The target is a cation transporter from Clostridium.

Target sequence: MKSVLRVGNICSVNDVNKVRNVVSQNEGVVACYINKENKIVEIIYDNYLLKLDDIIESIESLGYFIE

Starting antibody Fv, numbered sequentially along each chain: VH: QVQLVQSGAEVKKPGSSVKVSCKASGGSISDNRFSWVRQAPGQGLEWMGWIVLLVGNINYAQKFQGRVIITADESSNTAYMELNSLKSEDTAVYYCAKDEYLRGGGGQPYKYIPMHIWGQGTMVTVSS VL: DIVLTQTPLSLPVSLGDQASISCRSSQSLLNSYGRTRLHWYLQKPGQSPKLLIYKVSNRASGVPDRFSGSGSGTDFTLKISRVEAEDLGVYFCSQDYNHRPFTFGAGTKLELK

Predicted complex (target, then binder):
């Protein structure tokens, strides 16, 4: 499963690292690609193990907002 | 268990300011959204704003923009709400509330729970 | 701002009754990712609000299964299958669509006949 999120308050490399790390901690995530300039987060994951909402909640728990 | 303990009741005059504190124990104030909500006597709930200290994000309700200042101090694990230029209409109980991000147990995904933990409330009375 | 309209504003019941509270949003709360952030709180007399249901239908920890939430888009419902004395108080729906801004309904007072 591939999902594309826009995370409006990713501003720094540190934000990129925090978001990548929390996404990758979800069991079932295969890959996470982040473009800091356009604030796009692309996630490849096993939809049988993990729902997109669970991944979004992990990002939100750090204070990032999904647009 | 996270607990939120707020500062005591205050009586203020119109035109003055109030600063309410909310001290957390059993968890950090910086990791998740920390909101302020008020309730005028006999009225409903009114959201004032939130802070996420870890990422430096603050959001205020439009009604309070320019009068409210929400801050937090990691070293004391305490959040603050300051409301300026008080009017009689600002008489209310002021609550702090914290979101939580909790693991579901048994390998379940984490769950983000909005405004899960509430303080006891602080009565602020504005009278001339 | 998103306006939440609760009906009824007062709901008199007998203990053991079924109760149903409606919350209608001024716009759809379904975002482009298929998420809906509509929540329910109970405030008992003299107490702080307590979360009952988050994201439409998820019960918070310790909330009895006689409470259920449902709905989509603009129309949402909280149901209590069998009202108990501890359930009396004011129920608020709330939303934080894409985390901004939070709004609350005006409240529904659940009270004995």

All structures here are modeled, and every statement about binding is a prediction drawn from them rather than a measurement.

Problem: Light R35 lies against target D53 and I56 and forms salt bridges with D53 and E60, while light K55 pairs with target D53 and E57. What follows from R to K at light position 35 and K to R at light position 55?

Solution: Predicted binding is weaker, so the starting design remains the baseline. The new complex cannot be modeled reliably, which leaves the cause unknown, although both positive charges are preserved.

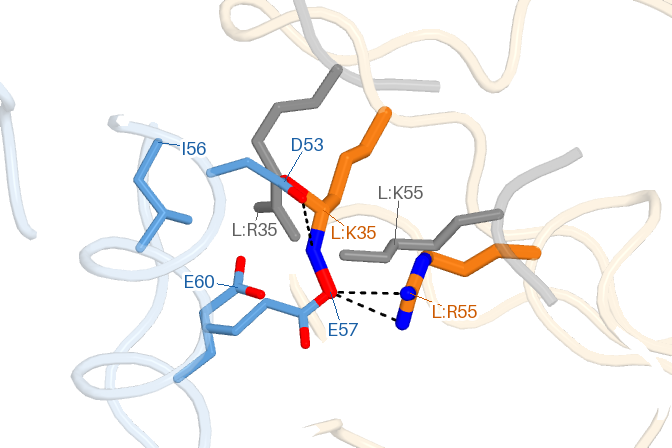
R to K at light position 35 and K to R at light position 55, with old side chains gray, new ones orange, and target D53, I56, E57 and E60 blue. The close-ups each come from a single predicted structure, whose polar contacts are dashed; the text counts only contacts that most of the models share.

Problem: Heavy N57 hydrogen-bonds to the backbone of target G63. Light H99 hydrogen-bonds to target E60 and rests against E60 and F65. How does a design fare with N to I at heavy position 57 and H to Q at light position 99?

Solution: It is a better predicted binder and becomes the baseline. Heavy I57 meets target Y64, and light Q99 stays against target F65. Nonpolar contact with the tyrosine ring may outweigh the lost hydrogen bonds, though either substitution could be responsible.

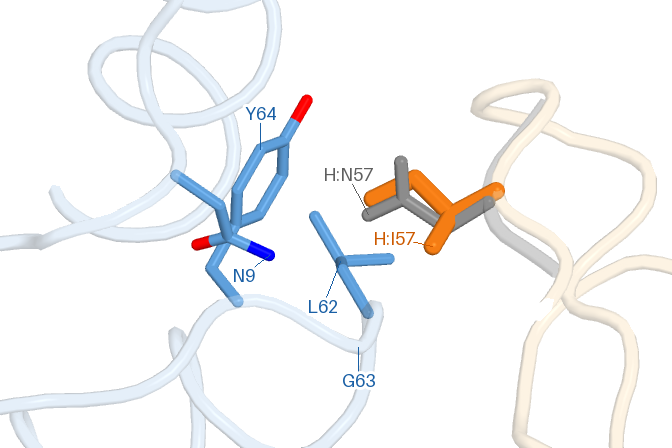
N to I at heavy position 57 near target G63 and Y64, with the old binder overlaid on the new pose.

Problem: Heavy V55 contacts target K18, L62 and Y64. Heavy Y112 covers target E57, E60 and S61, and its backbone hydrogen-bonds to E57. What do V to T at heavy position 55 and Y to L at heavy position 112 do?

Solution: Predicted binding is stronger, and both are carried forward. Heavy T55, shaped like valine but bearing a hydroxyl, keeps those contacts and adds a hydrogen bond to the target L62 backbone. Heavy L112 preserves the tyrosine's contacts. The added bond is a plausible cause, but is not tested alone.

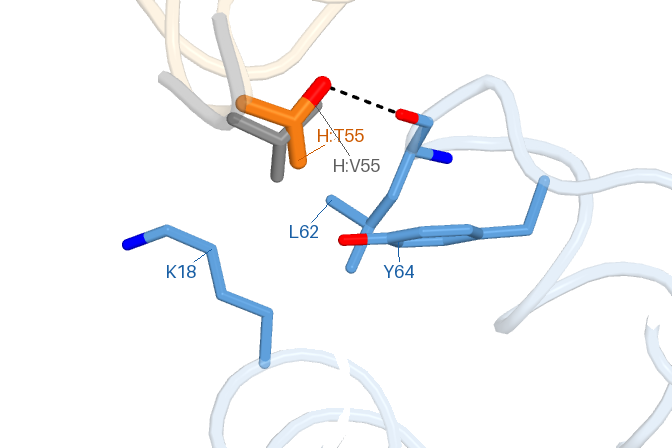
V to T at heavy position 55, with target K18, L62 and Y64.

Problem: Light Y33 sits among target L5, I56, I66 and E67, hydrogen-bonding to the R6 and E67 backbones. Light R35 contacts target I56 and pairs with D53, E57 and E60. What happens with Y to R at light position 33 and R to E at light position 35?

Solution: This is a far poorer predicted binder, and the baseline stands. Light R33 reaches target I56 and E60, but light E35 faces the like charge of target E57, and light R37 loses its salt bridge. Losing the ring and introducing repulsion may both contribute.

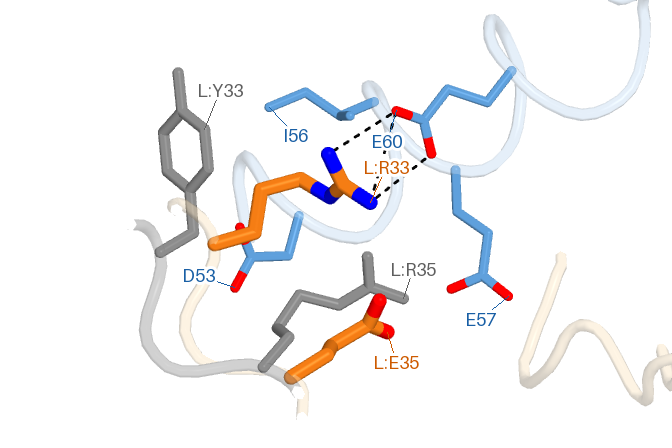
Y to R at light position 33 and R to E at light position 35 near target I56, E57 and E60, with the old binder overlaid on the new pose.

Problem: Heavy I57 rests on target G63 and Y64, whereas light S32 only grazes target E67. What is the effect of I to V at heavy position 57 with S to T at light position 32?

Solution: The pair is predicted to be deleterious and is dropped. Heavy V57 reaches only target G63, and heavy T55 loses target K18. Light T32 remains peripheral, so valine's shorter reach is the likelier cause.

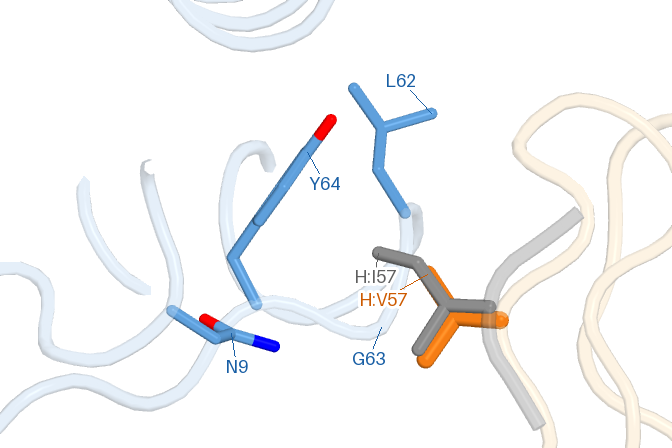
I to V at heavy position 57, with target G63 and Y64.

Problem: Heavy L112 lies across target E57, E60 and S61, and light N98 brushes target F65 and I66. How do L to N at heavy position 112 and N to V at light position 98 compare with the baseline?

Solution: Predicted binding is weaker, and neither is kept. Heavy N112 retains only the backbone hydrogen bond to target E57. Light V98 gains contact with target E60 and F65, while light Y33 loosens. Polar asparagine probably covers the target helix less well than leucine.

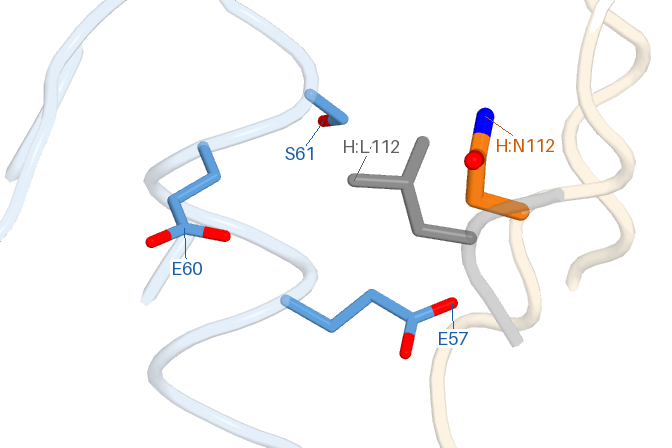
L to N at heavy position 112, with target E57, E60 and S61.

Problem: Light S32 skims target E67, and light Y33 engages target L5, R6, I56, I66 and E67. What comes of S to N at light position 32 and Y to H at light position 33?

Solution: The pair is predicted to be roughly neutral, leaving the baseline unchanged. Light N32 stays marginal. Light H33 holds target I56, I66 and the hydrogen bond to the E67 backbone, suggesting that a smaller polar ring can do much of tyrosine's work.

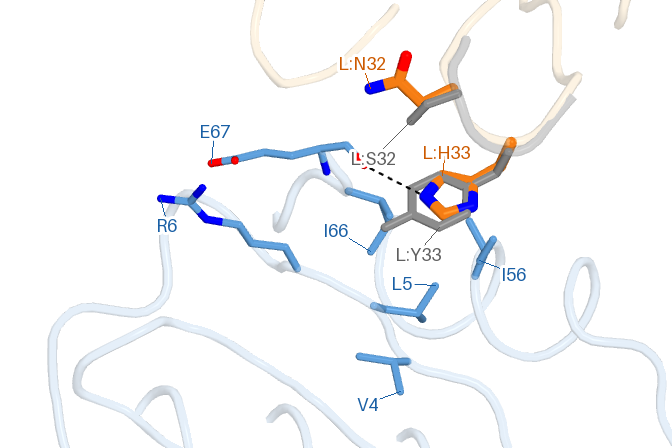
S to N at light position 32 and Y to H at light position 33, with target L5, I56, I66 and E67.

Problem: Heavy T55 touches target K18, L62 and Y64 and bonds to the L62 backbone, while heavy I57 covers target G63 and Y64. What about T to R at heavy position 55 with I to T at heavy position 57?

Solution: Predicted binding is much weaker, so both are discarded. Heavy R55 keeps the neighbors but lacks the hydrogen bond, and heavy T57 scarcely reaches target L62 and G63. The two losses probably combine to loosen the hold on this target loop.

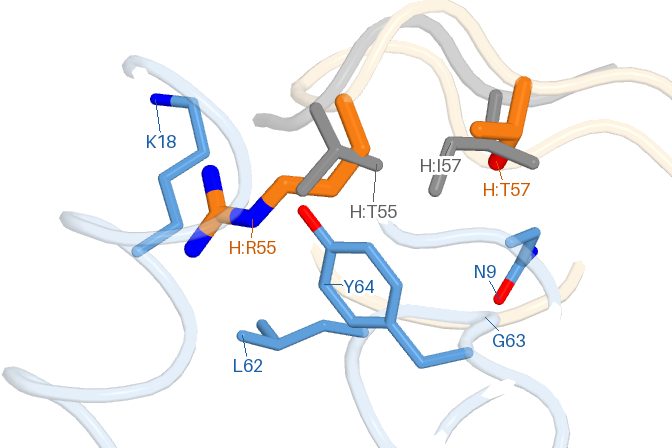
T to R at heavy position 55 and I to T at heavy position 57, with target K18, L62, G63 and Y64.

Problem: Heavy Y101 lies along target E57, S58 and S61, and heavy I57 contacts target G63 and Y64. What results from I to V at heavy position 57 and Y to T at heavy position 101?

Solution: The design is a far poorer predicted binder and is set aside. Heavy V57 again misses target Y64, and heavy T101 only grazes target S61. The drop exceeds that of the earlier design with this valine, suggesting that the tyrosine's broad face matters.

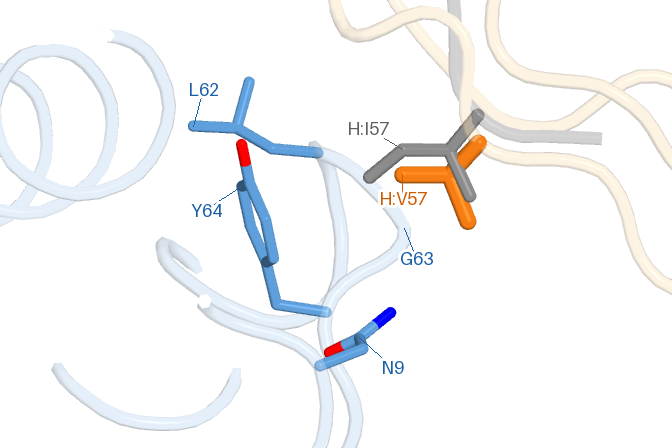
I to V at heavy position 57, with target N9, L62, G63 and Y64.

Problem: Heavy L112 contacts target E57, E60 and S61. Light R35 touches target I56 and forms salt bridges with D53, E57 and E60. How do L to I at heavy position 112 and R to E at light position 35 fare?

Solution: Predicted binding is about the same, and the baseline stays. Heavy I112 keeps most of leucine's contacts, while light E35 sits near the like charges of target D53 and E57. New contacts from heavy Q108 to target Q25 and N26, and from heavy P109 to target S58, may compensate. The contacts do not fully explain why the charge reversal is tolerated.

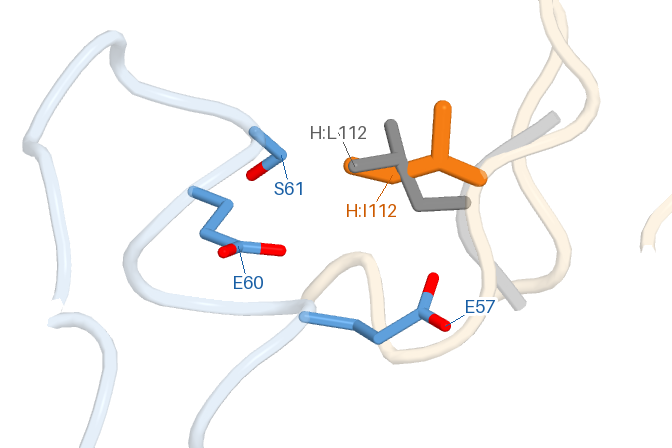
L to I at heavy position 112, with target E57, E60 and S61.

Problem: Heavy L112 spans target E57, E60 and S61, and light Y33 combines packing against target L5, I56, I66 and E67 with hydrogen bonds to the target backbone. What do L to I at heavy position 112 and Y to V at light position 33 do?

Solution: Together they are predicted to be deleterious, and neither is retained. Heavy I112 preserves leucine's contacts, but light V33 touches only target I56 and I66, without hydrogen bonds. Given histidine's tolerance here, the loss of a hydrogen-bonding ring is the likely cause.

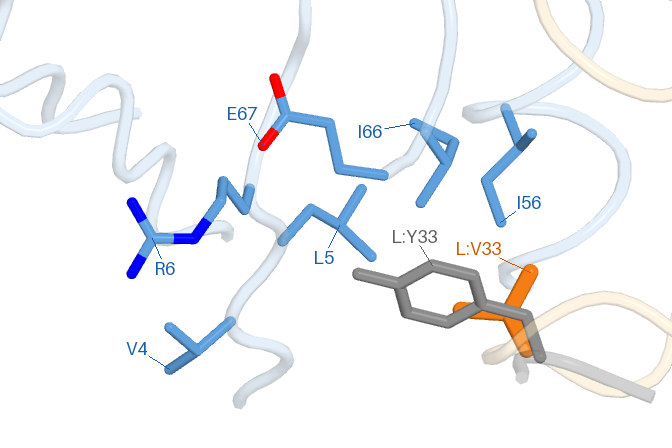
Y to V at light position 33, with target L5, R6, I56, I66 and E67.

Problem: Heavy Y101 rests on target E57, S58 and S61, while light N98 lightly contacts target F65 and I66. What follows from Y to L at heavy position 101 and N to D at light position 98?

Solution: Predicted binding is far weaker, and the baseline holds. Heavy L101 hardly reaches target S61, and light D98 only brushes target F65. Like threonine, leucine seems unable to replace the ring, although extra negative charge near an acidic target may also hurt.

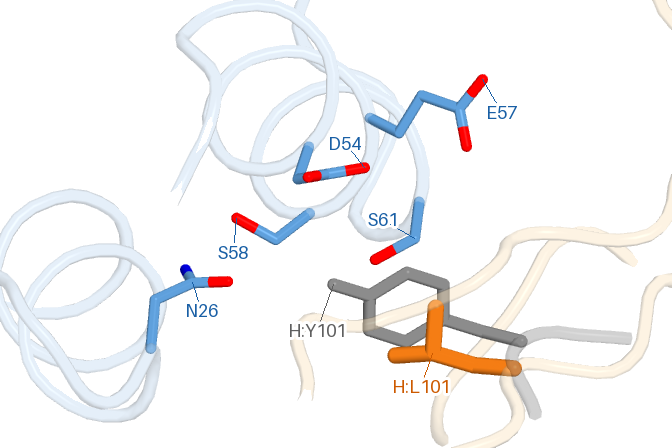
Y to L at heavy position 101, with target E57, S58 and S61.

Problem: Heavy R33 just grazes target S61, and heavy G104 has no persistent partner on the target. What is the effect of R to P at heavy position 33 with G to L at heavy position 104?

Solution: The pair is predicted to be beneficial and joins the baseline. Heavy P33 settles against target S61, while heavy L104 still makes no lasting contact. Proline's compact ring may fit the helix better, or either substitution may act through loop shape.

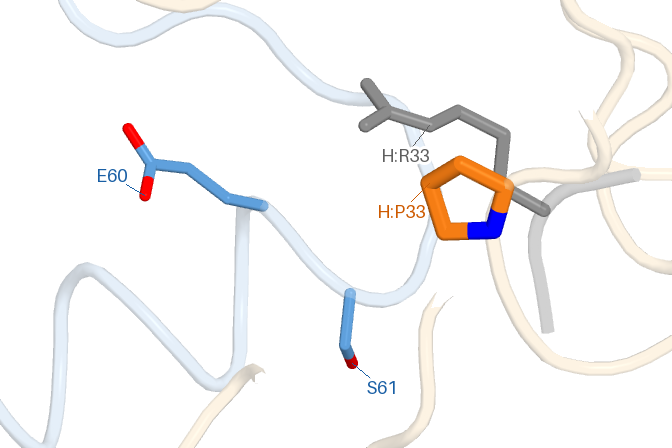
R to P at heavy position 33, with target E60 and S61.

Problem: Neither heavy L53 nor light S32 now touches the target consistently. What happens with L to G at heavy position 53 and S to G at light position 32?

Solution: The design is a comparable predicted binder and is not adopted. Neither glycine engages the target, and only a few contacts shift elsewhere, so these side chains probably contribute little.

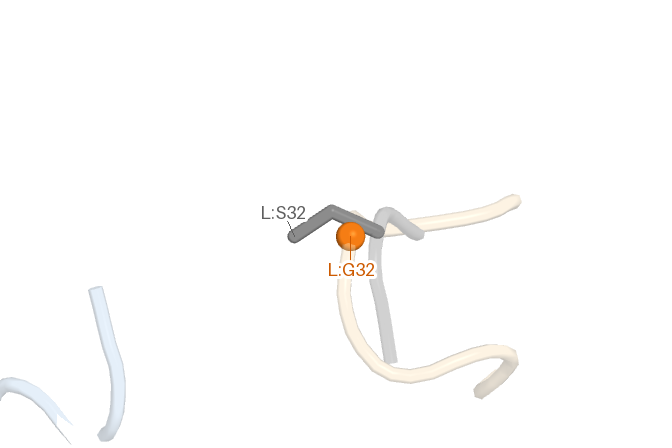
S to G at light position 32, with no target residue near enough to draw.

Problem: Heavy Y110 skims target D54 and E57. Light R35 now pairs with target D53 and E60 and leans on I56. How does a design fare with Y to N at heavy position 110 and R to K at light position 35?

Solution: Predicted binding is weaker, so the baseline remains. Heavy N110 stays marginal, and light K35 touches target D53 without salt bridges. Light K55 also loses its bridge to target D53, and light Y33 releases target E67. Lysine may fail to reproduce arginine's broad charged group, though the heavy substitution could contribute.

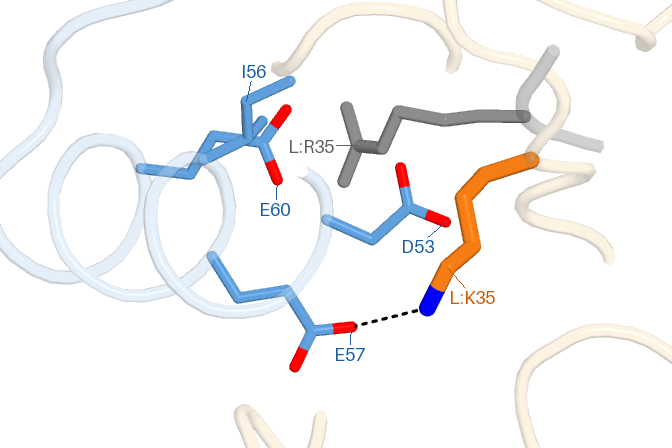
R to K at light position 35, with target D53, I56, E57 and E60.

The best design overall, a far better predicted binder than the start, carries heavy P33, T55, I57, L104 and L112 and light Q99. Its interface is modeled with confidence.

Final sequence: VH: QVQLVQSGAEVKKPGSSVKVSCKASGGSISDNPFSWVRQAPGQGLEWMGWIVLLTGIINYAQKFQGRVIITADESSNTAYMELNSLKSEDTAVYYCAKDEYLRLGGGQPYKLIPMHIWGQGTMVTVSS VL: DIVLTQTPLSLPVSLGDQASISCRSSQSLLNSYGRTRLHWYLQKPGQSPKLLIYKVSNRASGVPDRFSGSGSGTDFTLKISRVEAEDLGVYFCSQDYNQRPFTFGAGTKLELK

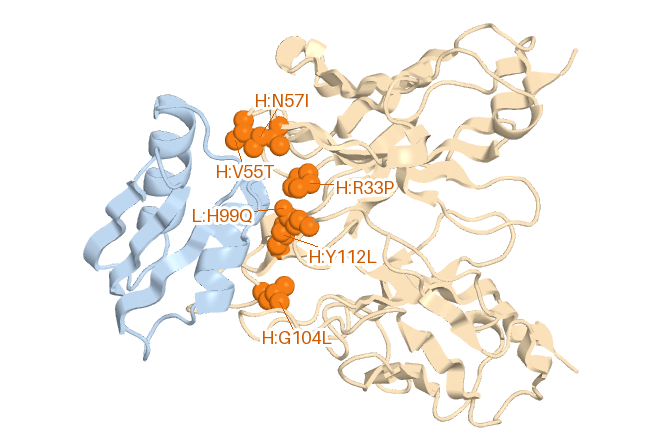
The final complex, with the target pale blue, the binder pale orange, and side chains that differ from the start as orange spheres.

The predictions favor covering the target helix from D53 to L62 and the loop after it. Along the helix, they prefer an aromatic ring at heavy 101 and leucine or isoleucine at heavy 112, with heavy P33 and L104 favored as a pair. Around target L62 to Y64, they favor a small hydrogen-bonding side chain at heavy 55 and a nonpolar one with isoleucine's reach at heavy 57. Near target I56, I66 and E67, light 33 suits a hydrogen-bonding ring, either tyrosine or histidine.

Light R35, light K55 and heavy K111 complement the target's acidic residues, although one design tolerates charge reversal at light 35. The predictions disfavor lysine at light 35, shorter side chains at heavy 57, arginine at heavy 55, asparagine at heavy 112, and loss of the ring at heavy 101 or light 33. Each of these preferences is inferred from substitutions made in pairs.